The binder covers a helical surface near the N-terminus of an ArsR family transcriptional regulator from Vibrio, where leucine, isoleucine, valine and methionine side chains lie among charged and polar ones. It is a 91-residue minibinder and initially meets this surface mainly through its first and fourth helices. All structures and outcomes here are computed predictions, not measurements, and real binding may differ.

Target sequence: MNTDQLRGMILSNLNEVKSVMLSPQSVEIVKWLKESQMTSANLAERLDININNASNRLQKLYKQGYLDRVVDRSSSGGVEYRYRTKKEFFEYLK

Starting binder sequence: SKKLSLEDVEQIFADTIDIASKYVAGFNSKRVEELFSELGKLFEKAGGGKPLPIKDLIKIAADFIKKNESDLTDPEKMALLVVKNTLEKLQ

Backbone model:
């Protein structure tokens, strides 16, 4: 058995399994972030929830390894991130 | 039907732990090693130490996951599902 082929297969399977194990609500958020990058404010507006709740959901998904983020802007109110779904999950999120 | 030896299965276990430990938050390698050891004993018992058809390995893995489902953390379930899916792709 080719070691590199096996390890590539295992990594691909891990990404698929991680995608399948997301809750339905988290799947929708991750699908939206595949199509369009969002801040906490953007997600809060879309879900009609408060911005702290949206930030907590995005931070959880980021810590679980589904999302990347960049600093969108800094202000006197703190740092705002823009989140996006990691490319390795795109094929499993249709 | 295609068969895998216990050595082949142990390589799948080792590579799964190595990869998942790098990419899965909260991954406990020691606990997953214990689960894989239990599953490996079921494979060994079923085959008498000889290579098994992959379809038999898949069924044993699926039954093991179902039996333990309520006691598995998400990272542990991910590791077992990765093994089962890898066996399915090697079939």
């Amino acid at each position: 058995m080719n070691t590199d082929q096996l390890r590539g297969m295992i990594l691909s399977n891990l990404n698929e399994v991680k995608s399948v194990m997301l809750s339905p609500q988290s799947v929708e958020i991750v699908k939206w972030l595949k199509e369009s990058q969002m801040t906490s404010a953007n997600l809060a507006e879309r879900l009609d929830i408060n911005i702290n709740n949206a930030s907590n959901r995005l931070q959880k998904l980021y810590k679980q390894g589904y999302l990347d983020r960049v600093v969108d802007r800094s202000s006197s109110g703190g740092v705002e991130y823009r989140y996006r779904t990691k490319k390795e999950f795109f094929e499993y999120l249709k | 039907s295609k068969k895998l030896s216990l050595e082949d299965v142990e390589q799948i276990f080792a590579d799964t732990i190595d990869i998942a430990s790098k990419y899965v938050a909260g991954f406990n390698s020691k606990r997953v090693e214990e689960l894989f050891s239990e599953l490996g004993k079921l494979f060994e018992k079923a085959g008498g130490g000889k290579p098994l058809p992959i379809k038999d390995l898949i069924k044993i893995a699926a039954d093991f996951i179902k039996k333990n489902e309520s006691d598995l953390t998400d990272p542990e379930k991910m590791a077992l599902l990765v093994v089962k899916n890898t066996l399915e792709k090697l079939q």

Each trial alters the baseline, meaning the best design so far, and every substitution is in the binder.

Trial 1 introduces A14S, D15E and Y23K in helix 1, and predicted affinity is higher than that of the starting baseline. The longer E15 keeps the salt bridge to target R7 and also reaches target L6. K23 retains the tyrosine's contact with target L11 and backbone hydrogen bond to target K18, and adds target L14, while S14 makes no steady contact. Elsewhere, binder Q11 gains a hydrogen bond to target T3, and binder K89 loses its salt bridge to target E16. Wider coverage of the leucines may explain the gain, and all three substitutions are carried forward.

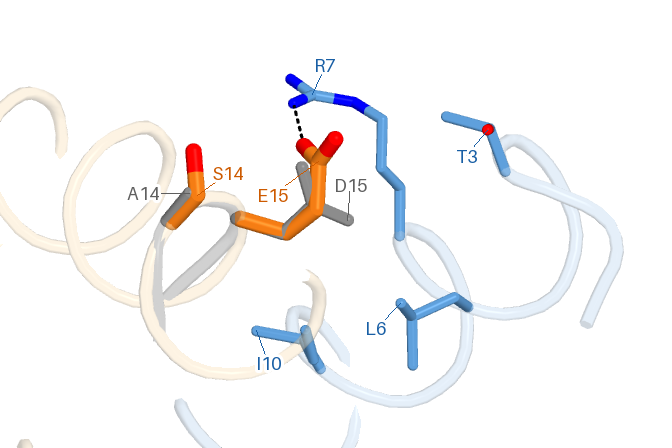
D15E and A14S near target T3, L6, R7 and I10, with old side chains in gray, new ones in orange and target residues in blue. These views use one predicted model apiece and draw its polar contacts as dashes; the description keeps to bonds found in a majority of the models.

Trial 2 combines P51K in a loop with D63S in helix 3, which the model suggests has no effect on binding. Neither position engages the target before or after, consistent with the neutral result. The baseline stands.

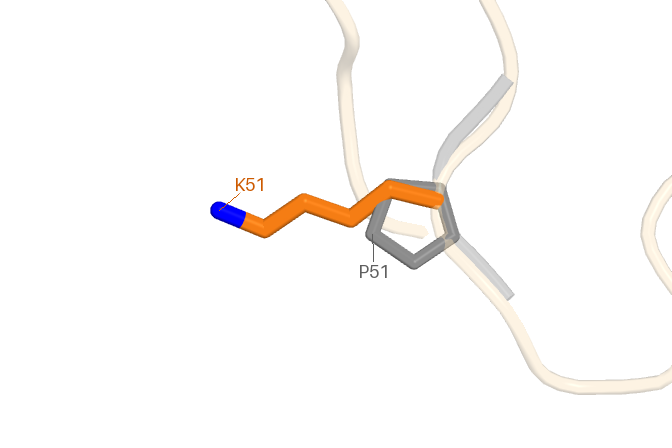
P51K, with no target residue close enough to be drawn.

In trial 3, the binder bearing A20V, A25E and E76D is predicted to underperform the baseline. V20, in helix 1, firms up a marginal contact with target L14. In the following loop, A25 only grazes target K63 and Q64, whereas E25 rests against K63. D76, in helix 4, stays clear of the target. These contacts do not explain the decline, and the set is dropped.

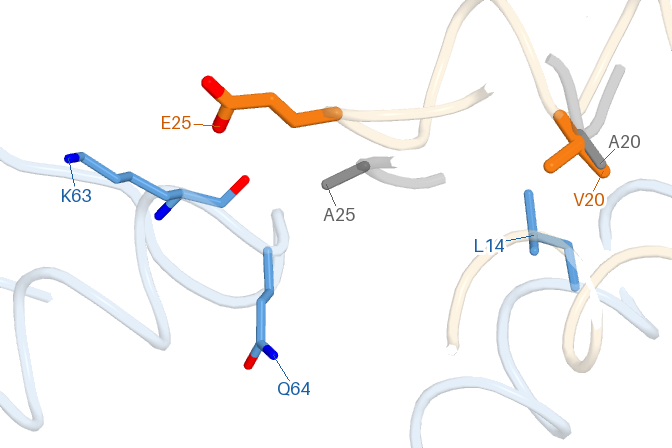
A25E and A20V with target L14, K63 and Q64.

In trial 4, predicted affinity after G48L, I54V and P75E is reduced. The positions lie in a loop, helix 3 and helix 4, respectively, and none has a steady target contact in either form. Any cost may arise within the binder's own fold, and the baseline is retained.

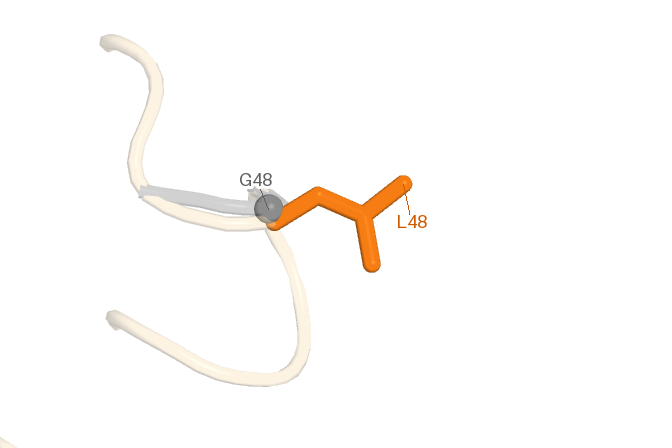
G48L, with no target residue in drawing range.

Trial 5 pairs K30G and A46E in helix 2 with P75E, and the variant's computed affinity appears lower than the baseline's. None of these residues engages the target, yet the interface changes. Binder M78 gains target L14, but binder V24 loses it, binder D74 leaves target M21, and the hydrogen bond from binder K23 to target K18 disappears. Glycine tends to destabilize helices, so an indirect effect is plausible. The variant is discarded.

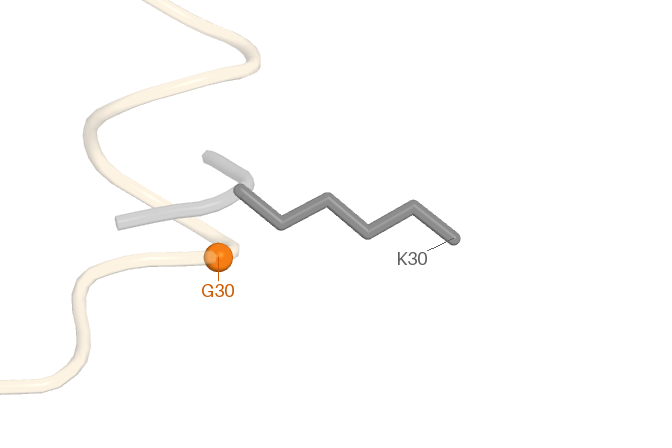
K30G, with no target residue near enough to show.

Trial 6 places T86F, K89R and L90A in helix 4, and according to the model binding is likely unaffected. F86 trades the threonine's hydrogen bond to target N13 for broad nonpolar contact with target M1, L6, M9 and I10. R89 forms a salt bridge with target E16 but gives up M9 and N13, and the small A90 no longer reaches M1 or M9. Gains and losses may cancel, and the baseline stays.

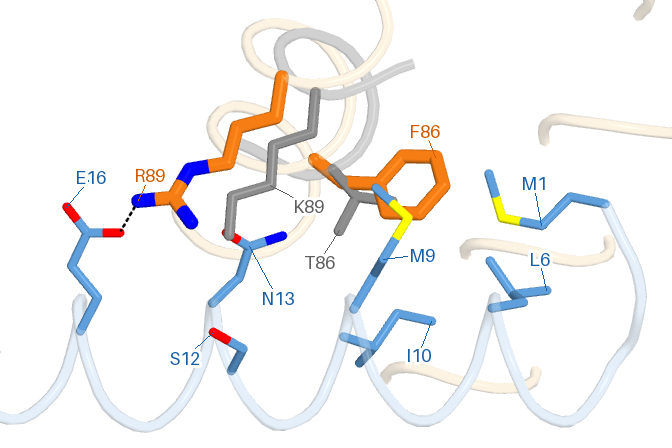
T86F and K89R with target M1, L6, M9, I10, S12, N13 and E16.

In trial 7, the binder carrying Q11W, V82W and K89L falls far below the baseline in predicted binding. W11 spreads over the target's N-terminus but loses the hydrogen bond to T3, and L89 cannot hydrogen-bond to target N13 as lysine does. V82, in helix 4, fits among target I10, N13, L14 and V17; W82 bonds to the I10 backbone but loses N13. Binder K23 and V24 both lose target L14, suggesting that the bulky ring crowds this patch. None of the three is kept.

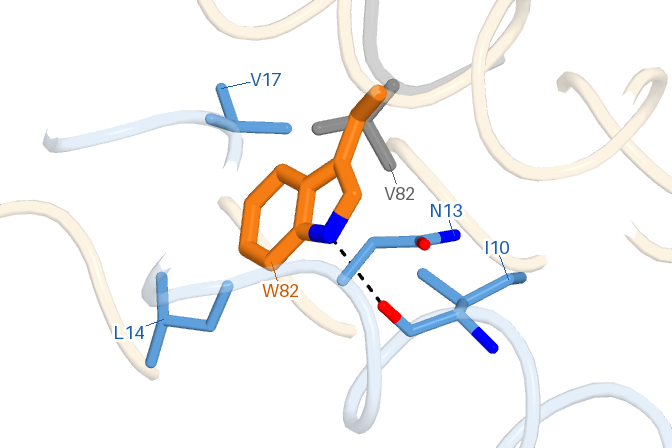
V82W with target I10, N13, L14 and V17.

In trial 8, D74E and L81K in helix 4 reduce modelled affinity. E74 only skims target M21, which the aspartate contacts steadily. K81 still lies against target V17, but puts a charged side chain where leucine offers a nonpolar match. Either change could be responsible, and both are dropped.

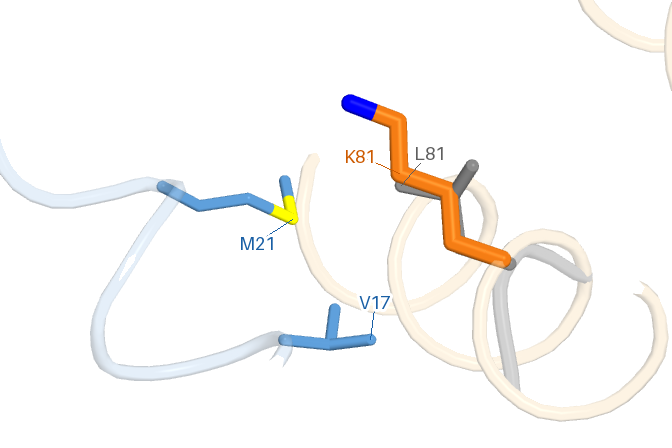
L81K with target V17 and M21.

Trial 9 tests E15L and K77Q, and the variant's expected affinity is below that of the baseline. L15 touches target T3, L6 and I10 but abandons R7 and its salt bridge. Q77, in helix 4, preserves the lysine's contact with target M21, while binder T86 loses target M9. The missing charge pair is the likeliest cause, although it is not tested alone. The baseline is unchanged.

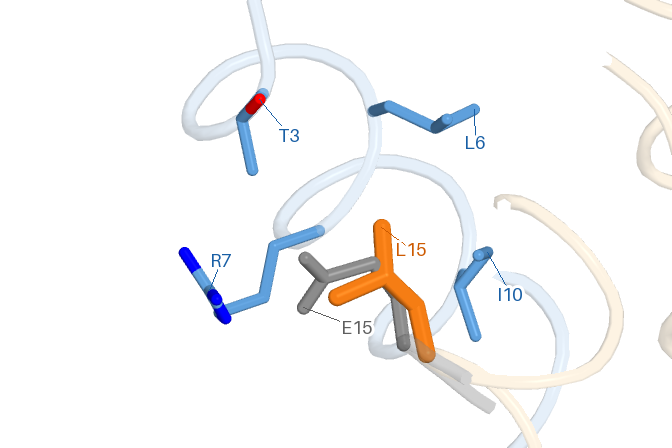
E15L with target T3, L6, R7 and I10.

Trial 10 brings together A25E, G40K and T73N, which the model indicates leave binding about the same. E25, like the alanine, only brushes target K63 and Q64, so its charge apparently finds no firm partner. Position 40 in helix 2 and position 73 in a loop remain off the interface. Nothing is carried forward.

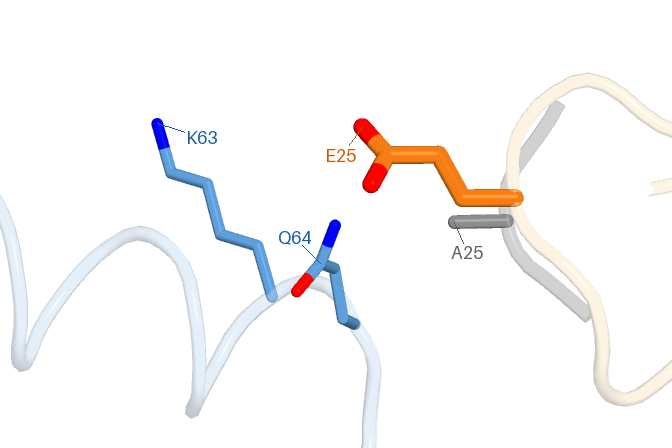
A25E with target K63 and Q64.

In trial 11, the binder with L52I, V82S and K84Y is predicted to perform far worse than the baseline. Loop residue 52 and helix 4 residue 84 make no steady target contact. The small, polar S82 keeps only target L14, losing I10, N13 and V17. Together with trial 7, this suggests that the site suits a medium-sized nonpolar side chain. The set is rejected.

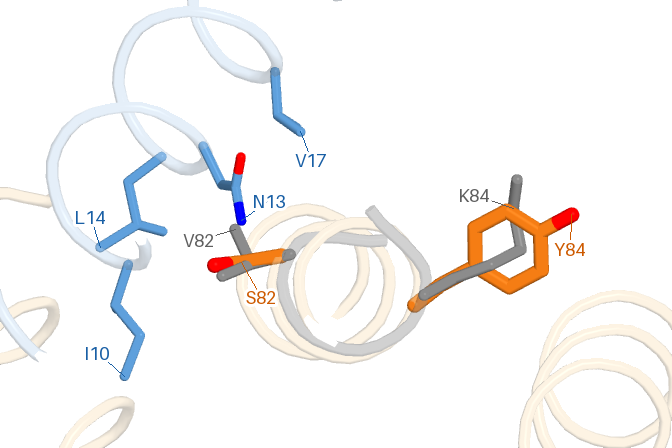
V82S and K84Y with target I10, N13, L14 and V17.

In trial 12, computed affinity after T16A, D74E and K89L is reduced. A16, in helix 1, sits more closely against target I10, and E74 this time maintains contact with target M21. L89 keeps target M9 but loses N13 and its hydrogen bond, and binder T86 loses M9. The missing bond, shared with trial 7, may contribute. The baseline holds.

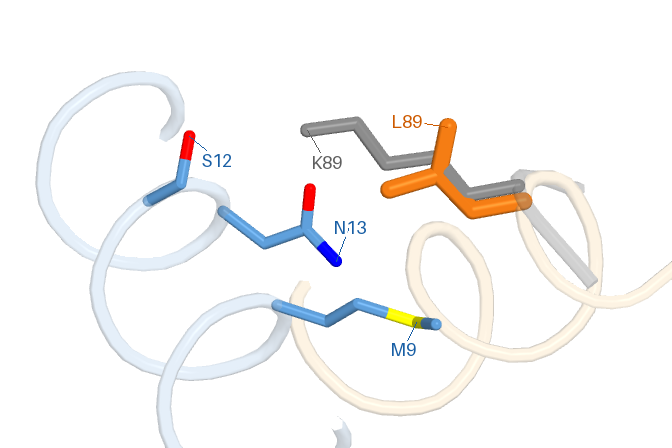
K89L with target M9, S12 and N13.

Trial 13 combines A20V, F43Y and P75E, and predicted affinity is higher than the baseline's. V20 again settles against target L14, E75 lightly touches target K63 and Q64, and Y43 in helix 2 stays off the interface. Binder V24 and A25 gain target Q64 and Y62, respectively, while binder K23 exchanges its hydrogen bond to target K18 for a salt bridge with target E88. The enlarged footprint may account for the gain. A20V and P75E also appear in weaker-ranked variants, so their effect may depend on context. All three enter the baseline.

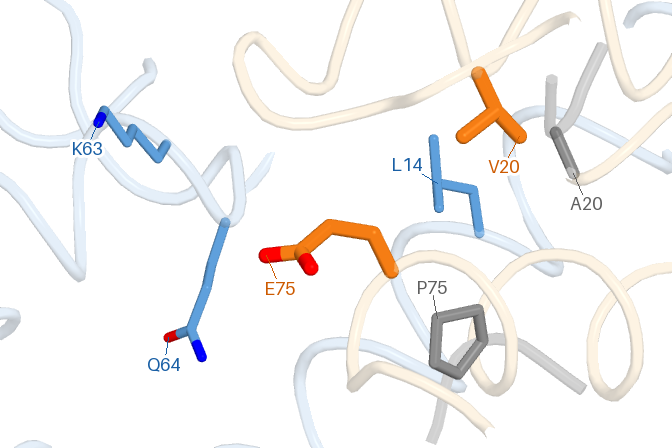
A20V and P75E with target L14, K63 and Q64.

Trial 14 introduces Q11H, D74L and M78V, which the model suggests greatly diminish binding. H11 preserves the hydrogen bond to target T3. L74 still touches target M21 but cannot form the hydrogen bond that D74 now makes with target Q64. In helix 4, the shorter V78 keeps target V17 and M21 but no longer reaches K18. The new contacts with target Y62, Q64 and E88 also vanish, so this edge of the interface probably loosens. The variant is discarded.

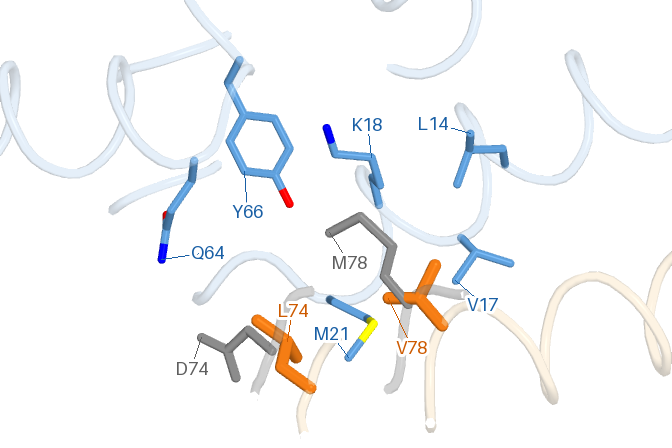
M78V and D74L with target L14, V17, K18, M21, Q64 and Y66.

In trial 15, the binder bearing K23Y and S37N is expected to perform like the baseline. The restored tyrosine lies against target L11 and E88, replacing the lysine's L14 contact and E88 salt bridge. N37, in helix 2, makes no steady contact. Position 23 thus seems to accept either side chain here, and the baseline remains.

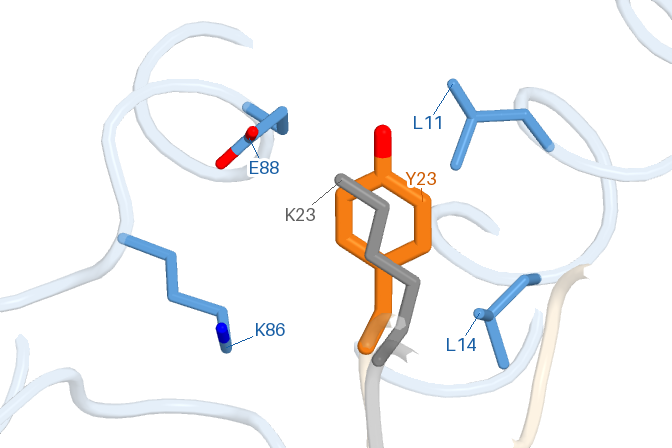
K23Y with target L11, L14, K86 and E88.

In trial 16, predicted affinity after G26E and N85D is sharply reduced. Loop residue G26 shares a backbone hydrogen bond with target K63, which E26 loses, perhaps because it cannot adopt the glycine's conformation. In helix 4, D85 has only a tenuous hold on target N13, which N85 contacts steadily. The binder shifts on the target, and binder D18 loses its salt bridge to target R7. Neither substitution is kept.

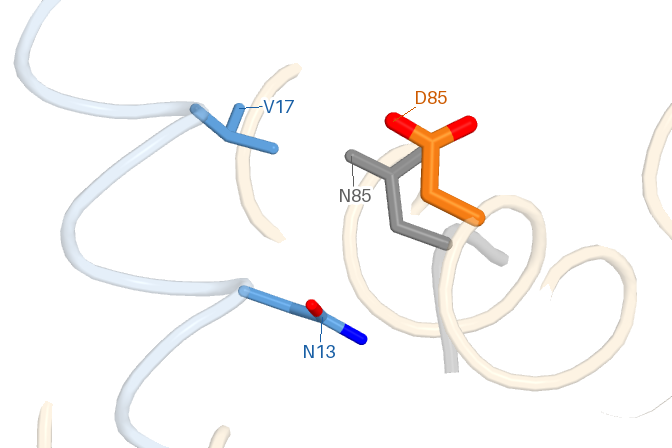
N85D with target N13 and V17.

Trial 17 tests K23R and D74H, and the variant's modelled affinity exceeds the baseline's. R23 gives up the salt bridge to target E88 but spans both target L11 and L14. H74 keeps target M21 and lies against target Q64 instead of hydrogen-bonding to it, while binder D8 gains target M1. Broader surface contact may outweigh the lost polar bonds, and both substitutions are retained.

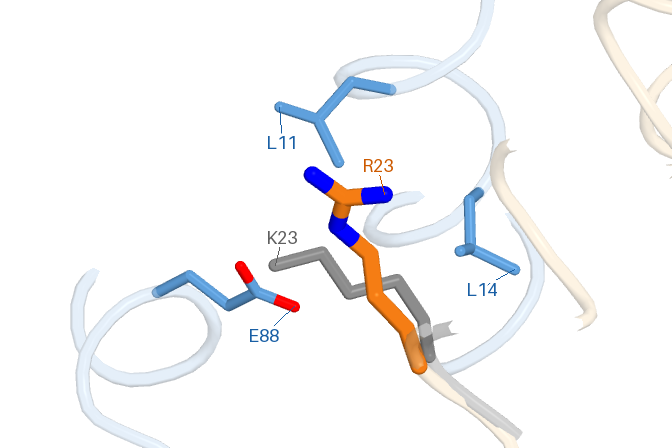
K23R with target L11, L14 and E88.

This variant is the best overall, with a confidently modelled interface and predicted binding far better than at the start. It carries A14S, D15E, A20V, Y23R, F43Y, D74H and P75E.

Final binder sequence: SKKLSLEDVEQIFSETIDIVSKRVAGFNSKRVEELFSELGKLYEKAGGGKPLPIKDLIKIAADFIKKNESDLTHEEKMALLVVKNTLEKLQ

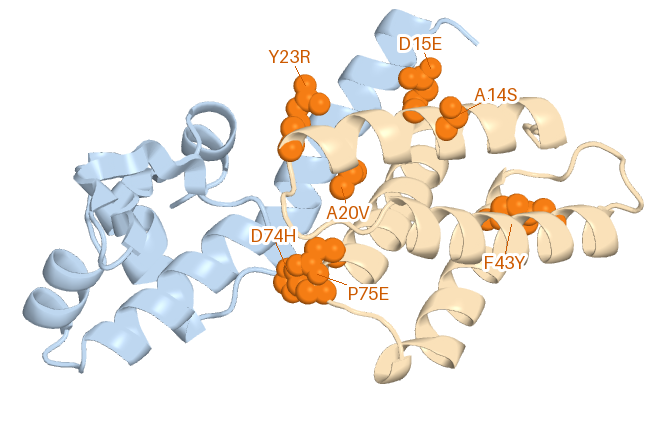
The final complex, with the target in pale blue, the binder in pale orange and side chains that differ from the start as orange spheres.

The predictions favor a nonpolar center, with binder I19, V20, M78, L81 and V82 covering target I10, L11, L14, V17 and M21. They favor a long side chain at binder position 23 over the target's leucines, and valine over tryptophan or serine at 82. Around this center, the favored design has acidic E15 and D18 facing target R7, Q11 hydrogen-bonding to target T3, and polar N85, T86 and K89 meeting target N13. Its A25 and G26 bond through their backbones to target K63, and H74 bridges target M21 and Q64.

Because every substitution is tested in combination, the cautions are inferences. The predictions argue against removing the acid at binder position 15, replacing G26, shortening M78, placing charge at 81 or 85, and using leucine at 74 or 89. Even changes away from the interface can lower predicted affinity.